# Design review of a minibinder for an actinomycete AAA domain-containing protein

Target sequence: MIIWLNGPFGAGKTTLSEKLAALLPGNLVVDPEEVGFALRRLVPPPPTGDFQDLPIWRSLTLVTLREIRRLYDATLIVPMTLVVPAYLTEIIGGLVDGGEDVRHVWLDVDEQVLRSRIIAQVIDPTDPVHDAEVRRWRLDQVDRCRAARPHLPAGTRFLDSGTTDPDTLAAEIAGWVTAGRHQ

Starting minibinder, 68 residues: RKLTVEDFRSAADHLKENVSDFDDFSSAELEHLFIYRVKSRHGDPDEDSREELEEVFDEFREYVRRNR

Modelled complex:
Amino acid sequence: MIIWLNGPFGAGKTTLSEKLAALLPGNLVVDPEEVGFALRRLVPPPPTGDFQDLPIWRSLTLVTLREIRRLYDATLIVPMTLVVPAYLTEIIGGLVDGGEDVRHVWLDVDEQVLRSRIIAQVIDPTDPVHDAEVRRWRLDQVDRCRAARPHLPAGTRFLDSGTTDPDTLAAEIAGWVTAGRHQ
Amino acid sequence: RKLTVEDFRSAADHLKENVSDFDDFSSAELEHLFIYRVKSRHGDPDEDSREELEEVFDEFREYVRRNR
Repeated sequence: MIIWLNGPFGAGKTTLSEKLAALLPGNLVVDPEEVGFALRRLVPPPPTGDFQDLPIWRSLTLVTLREIRRLYDATLIVPMTLVVPAYLTEIIGGLVDGGEDVRHVWLDVDEQVLRSRIIAQVIDPTDPVHDAEVRRWRLDQVDRCRAARPHLPAGTRFLDSGTTDPDTLAAEIAGWVTAGRHQ
Repeated sequence: RKLTVEDFRSAADHLKENVSDFDDFSSAELEHLFIYRVKSRHGDPDEDSREELEEVFDEFREYVRRNR
């Protein structure tokens, strides 16, 4: 089984993955960003700065998850924002086509809450031009996540991470994925 | 005028003062902040310093992950 924790940046994917790992014996938390950091030493950087735009990253991410499943008897917990429809098809679709049970979770946060946090953020008050560039980049990520919702995999479980604590979310996911095992 | 590990670490050390503000930042956002800080204070990194830059950024990213 592969549990994919998806959602916008700031949805608490990392914290949730750790709490969920504590509830599911015999699991591995696999962060696909590690594939990107390995590739940084091997290939030219992506022009956009996003490793997901590299076909090699998508291919190796799919193969890495598949091989870990094949060679290690472990449930994988994969905390990753993956919102481009073609990339969802390529990676999650590829895992499903390979016979994996993929449980896809979307962590919802109120869009206005995310936008308000981004607009209010000041990292370096002495460099407002840079702060504005960072805010623009982050607002674009919120727009990408909104645009992604109609294209998410069928059977996606939506959870409200803005109002529900991580322990409760982890227990709900654990209950969901273990209930299917009796079938 | 070649950038050094100390130049990259100075940029990372500055950003570490604001670690709690990075709770919802991706590694791509952190890299953008780090590279911008390097450029604004020390100059543009060249290909000869790429390994040093990447090493220091990887250390910084791990620090943020552990402390947010």

The target was an AAA domain-containing protein from Actinomycetes, possibly a single domain of it. The site took in a glycine-rich loop and the start of a helix (Phe9 to Thr15), a helical face from Glu33 to Arg41, and a helix–loop–helix stretch from Arg117 to Gln141.

All structures here were computed, so every effect on binding is a prediction drawn from models, not a measurement. Each candidate was built on the best design so far, called the reference, and compared with it. The first reference was the starting binder, which could not be placed on the target with confidence.

## F25A, H32L and R50I

The first candidate changed the binder's loop residue Phe25, His32 in helix 2 and Arg50 in helix 3, none of which had known contacts. For binding to the target, the set was predicted to be detrimental. It also lacked a reliable pose, so the loss could not be traced to any one mutation.

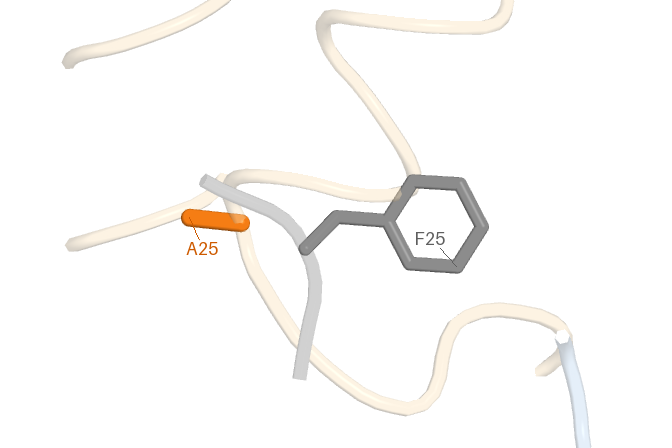
F25A, with the old binder laid onto the new pose and no target residue near enough to draw; close-ups show old side chains in gray, new ones in orange and target residues in blue. These views use one predicted model apiece and draw its polar contacts as dashes; the description keeps to bonds found in a majority of the models.

## D21Y

This mutation replaced the binder's loop residue Asp21, whose partners were unknown, with a large aromatic side chain. Carrying D21Y, the binder was expected to attach less firmly. Its placement remained uncertain, so no contact explained whether the lost charge or the added bulk mattered.

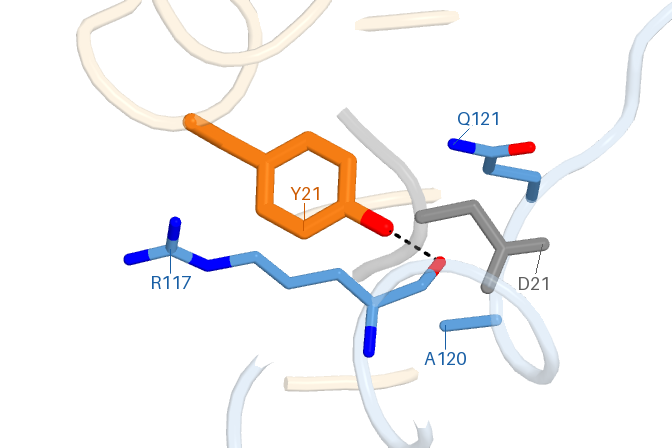
D21Y with target Arg117, Ala120 and Gln121, the old binder laid onto the new pose.

## A28V, R37K and E54R

The binder's Ala28 and Arg37, in helix 2, were changed conservatively, while Glu54 in helix 3 had its charge reversed. None had an established partner. Against the reference, predicted binding came out about equivalent. No dependable pose emerged, and the mutations were not kept.

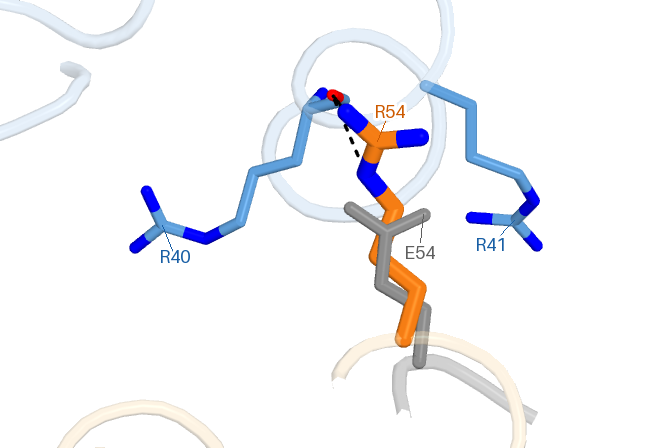
E54R with target Arg40 and Arg41.

## S26N, L33R and F57L

This candidate altered the binder's loop residue Ser26, put a charge in place of Leu33 in helix 2 and trimmed Phe57 in helix 3, all still without assigned contacts. The variant was classed as lowering predicted affinity. The model again failed to settle on a binding mode, leaving the cause open.

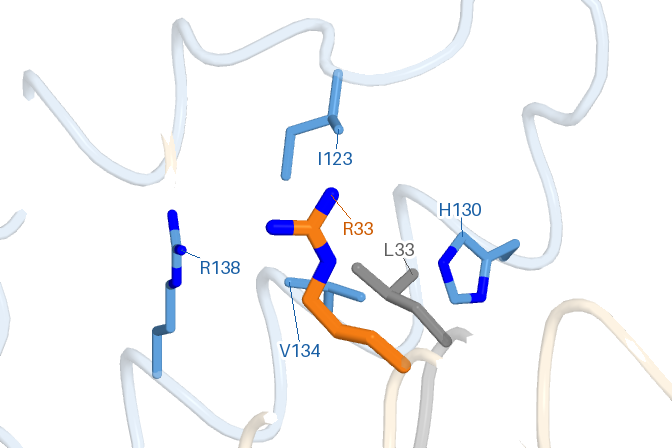
L33R with target Ile123, His130, Val134 and Arg138.

## F25A, E54S and F57L

Two earlier mutations returned, one in the binder's loop and one in helix 3, now joined by a serine in place of Glu54. The original residues' contacts were still undefined. The combination was predicted to be detrimental to binding, and its pose was unresolved. Both candidates containing F25A had now lost ground, as had both containing F57L, but neither mutation had been tested alone.

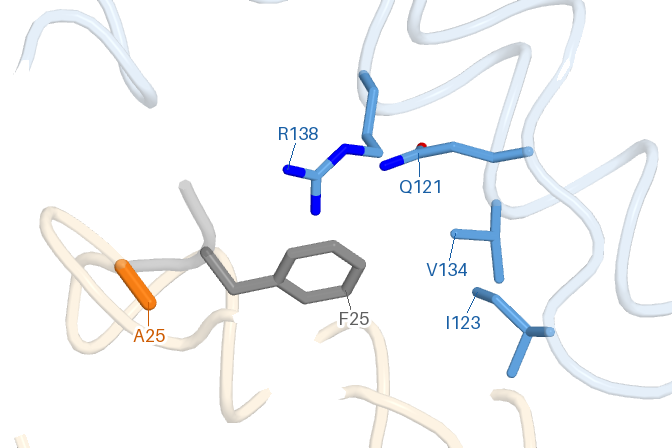
F25A with target Gln121, Ile123, Val134 and Arg138.

## H14F, D24S and E54N

Here the binder's His14 in helix 1 became phenylalanine, while Asp24 in the loop and Glu54 in helix 3 became neutral polar residues. None of the three had known partners. With these mutations, the binder was expected to hold the target more firmly, and it became the reference.

A confident pose appeared for the first time. The binder's Phe14 lay against target Ile123 and Asp124, its Ser24 hydrogen-bonded to target Arg138, and its Asn54 made no consistent contact. A nonpolar ring beside an isoleucine was a plausible anchor, although the credit belonged to the three mutations together.

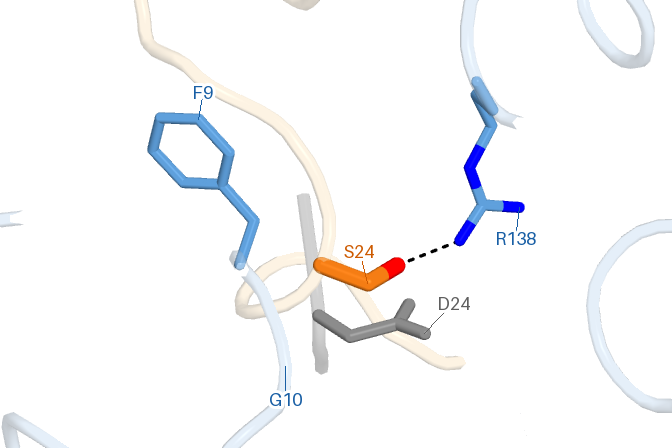
D24S with target Phe9, Gly10 and Arg138.

## L33E

The binder's Leu33, in helix 2, rested on target Ile123 and Val134, and this candidate made it a glutamate. Modeled binding was roughly equivalent to that of the reference, which stayed in place.

Glu33 of the binder kept both contacts and added packing and a hydrogen bond with target His130. Elsewhere, the backbone of binder Asn18 gained a hydrogen bond to target Gln121, while binder Tyr36 lost its packing against target Asp127. The new polar bonds may have just offset the lost packing and the cost of a charge beside nonpolar residues.

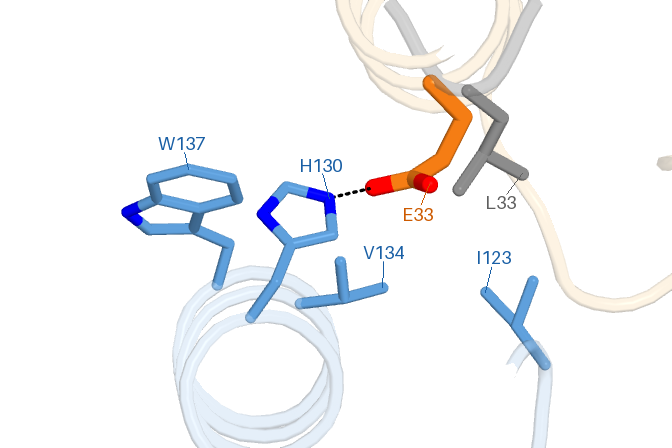
L33E with target Ile123, His130, Val134 and Trp137.

## S27Y and E29Q

Both mutations fell in the binder's helix 2, where Ser27 hydrogen-bonded to target Glu33 and Glu29 only grazed target Trp137 and Gln141. The variant was rated affinity-enhancing in the prediction and became the reference.

The binder's Tyr27 packed against target Glu33 and Phe37, and its Gln29 against target Trp137 and Arg138. The backbone of binder Asn18, and both the backbone and side chain of binder Ser20, also gained hydrogen bonds to target Gln121. Broader coverage of two aromatic residues probably seated the binder better, though the mutations' shares could not be separated.

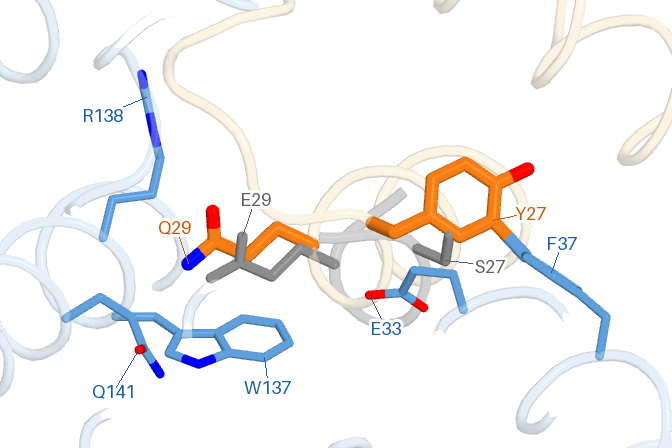
E29Q and S27Y with target Glu33, Phe37, Trp137, Arg138 and Gln141.

## S24D, Y27S and Q29E

This candidate restored three starting residues. In the reference, the binder's Ser24 hydrogen-bonded to target Arg138, its Tyr27 covered target Glu33 and Phe37, and its Gln29 lay on target Trp137 and Arg138. For predicted binding, the reversal was strongly detrimental.

The binder's Asp24 bonded to target Arg138 through its backbone, and its Ser27 returned to a hydrogen bond with target Glu33. Binder Glu29 retained the packing and even formed a salt bridge with target Arg138, but the bonds from binder Asn18 and Ser20 to target Gln121 disappeared. The salt bridge apparently could not make up for those bonds and the tyrosine's packing.

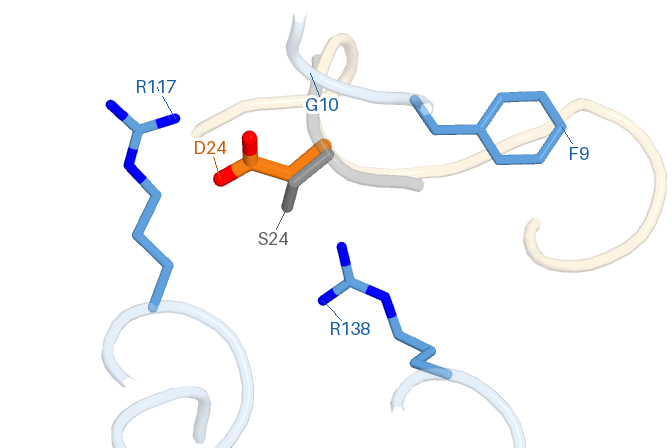
S24D with target Phe9, Gly10, Arg117 and Arg138.

## F57A

The binder's Phe57, in helix 3, packed against target Phe37, and this mutation cut it back to a methyl group. Carrying F57A, the binder was predicted to attach more firmly, and it took over as the reference.

Ala57 merely brushed target Arg40, while binder Arg68 gained contact with target Thr14. Binder Arg61 lost a salt bridge to target Glu34 and came close to the like-charged target Arg40. These contacts did not readily explain the gain. Removing the ring may have let helix 3 settle differently, and the earlier F57L candidates carried too many other changes to test that idea.

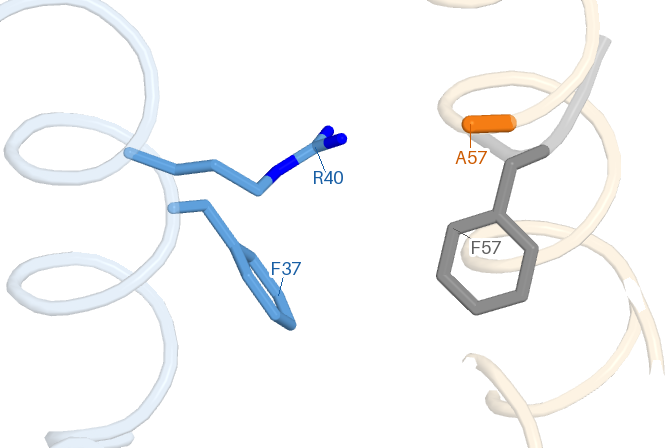
F57A with target Phe37 and Arg40.

## F14Q and Y27L

Two binder rings were replaced: Phe14, which lay on target Ile123 and Asp124, and Tyr27, which lay on target Glu33 and Phe37. Compared with the reference, computed binding was far worse. The pose was no longer reliable, perhaps because two separate packing sites had been weakened at once.

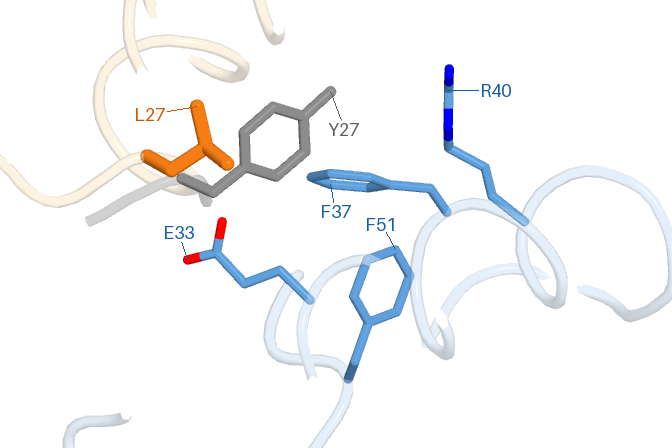
Y27L with target Glu33, Phe37, Arg40 and Phe51, the variant laid onto the earlier design's pose.

## D21N and R37L

The binder's loop residue Asp21 formed a salt bridge with target Arg117, and its Arg37 in helix 2 formed another with target Asp124. Both were made neutral. The variant was marked as sharply lowering predicted affinity and could not be placed with confidence. Losing two charge pairs was the likely cause, consistent with the earlier cost of D21Y.

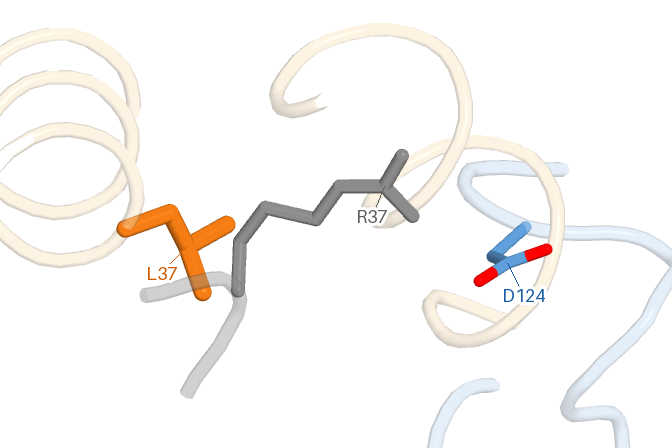
R37L with target Asp124, the variant laid onto the earlier design's pose.

## D23T, L33F and R61D

The binder's loop residue Asp23 nestled against target Gly10, sharing a backbone hydrogen bond with it, and also bonded to the backbone of target Gly12. Binder Leu33 sat on target Ile123 and Val134, and binder Arg61 on target Phe37, near Arg40. Changing all three was predicted to be severely detrimental to binding.

No trustworthy pose remained. Threonine may have been a poor substitute for a carboxylate beside the glycine-rich loop's backbone amides, but crowding by the new phenylalanine or the charge reversal could also have contributed.

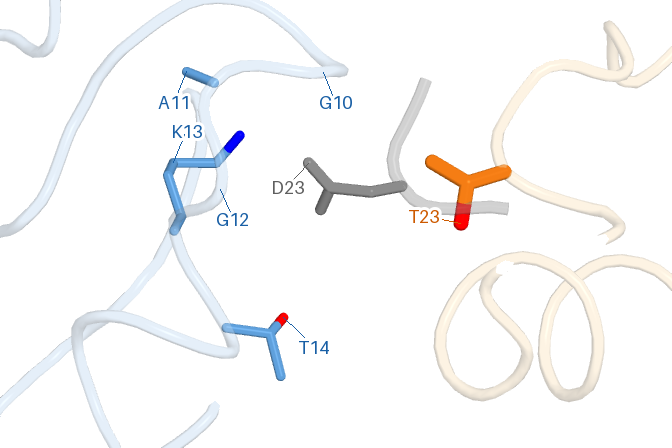
D23T with target Gly10, Ala11, Gly12, Lys13 and Thr14, the variant laid onto the earlier design's pose.

## F14Y, Q29F and R37Y

This candidate placed new aromatic residues at three binder positions. Phe14 had packed on target Ile123 and Asp124, Gln29 had packed on target Trp137 and Arg138, and Arg37 had paired with target Asp124. So modified, the binder was expected to attach much less firmly, and its placement became uncertain. The rings may have crowded the interface, and tyrosine could not reproduce the salt bridge.

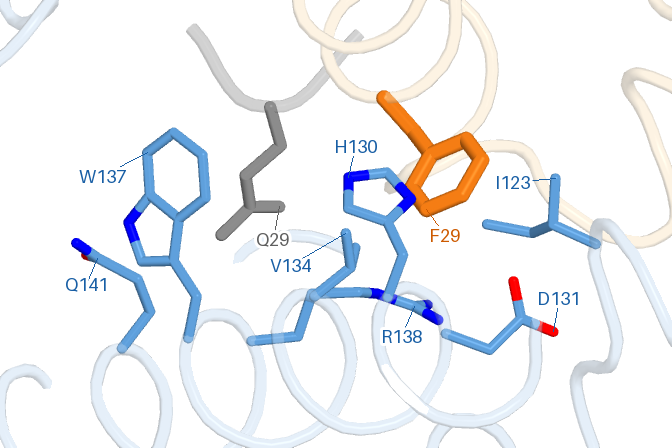
Q29F with target Ile123, His130, Asp131, Val134, Trp137, Arg138 and Gln141, the variant laid onto the earlier design's pose.

## F14S

The binder's Phe14, resting on target Ile123 and Asp124, was replaced by serine with no other change. Against the reference, predicted binding was much worse. Ser14 made no lasting target contact, and a regained salt bridge between binder Arg61 and target Glu34 did not compensate. This isolated the value of Phe14, which probably lay in covering target Ile123.

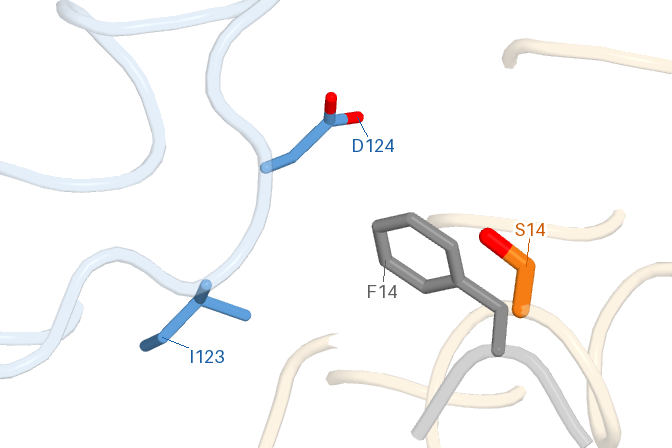
F14S with target Ile123 and Asp124.

## The resulting design

The best design overall was the F57A candidate, which carried H14F, D24S, S27Y, E29Q, E54N and F57A. Its predicted binding was far better than the starting binder's, and its modeled interface was confident.

Final sequence: RKLTVEDFRSAADFLKENVSDFDSFSYAQLEHLFIYRVKSRHGDPDEDSREELNEVADEFREYVRRNR

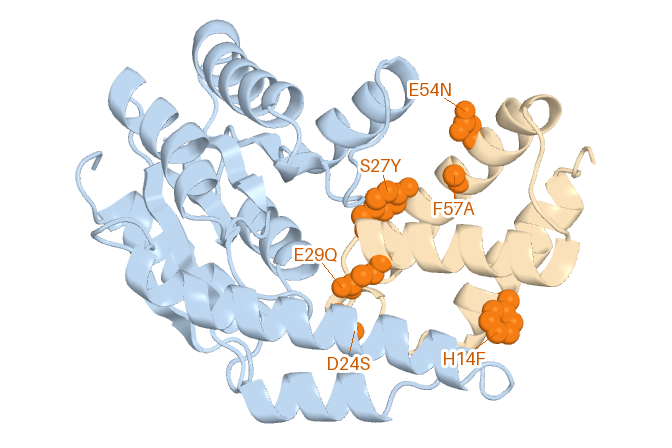
The whole final complex, with the target in pale blue, the binder in pale orange and side chains that differ from the start as orange spheres.

## What the target wanted

The predictions favored nonpolar cover for target Ile123, most clearly from phenylalanine at binder position 14, with binder Asn18, Phe25 and Leu33 alongside. Position 33 also tolerated glutamate. In helix 2, they favored Tyr27 against target Phe37 together with neutral Gln29 against target Trp137 and Arg138. In helix 3, alanine was preferred to phenylalanine at position 57.

Polar contacts surrounded this packing. The favored binder kept Asp21 for target Arg117, Arg37 for target Asp124, Asp23 for the glycine-rich loop, Ser24 for target Arg138, and Asn18 and Ser20 for target Gln121. Its Glu31, Asp58 and Arg65 also formed salt bridges with target Arg40, Arg41 and Glu34, respectively, though these were never varied.

The predictions argued most directly against serine at binder position 14 and tyrosine at 21. On evidence from combined mutations, they also disfavored neutralizing positions 21 and 37 together, adding several rings at once, and restoring the acids at 24 and 29 along with serine at 27.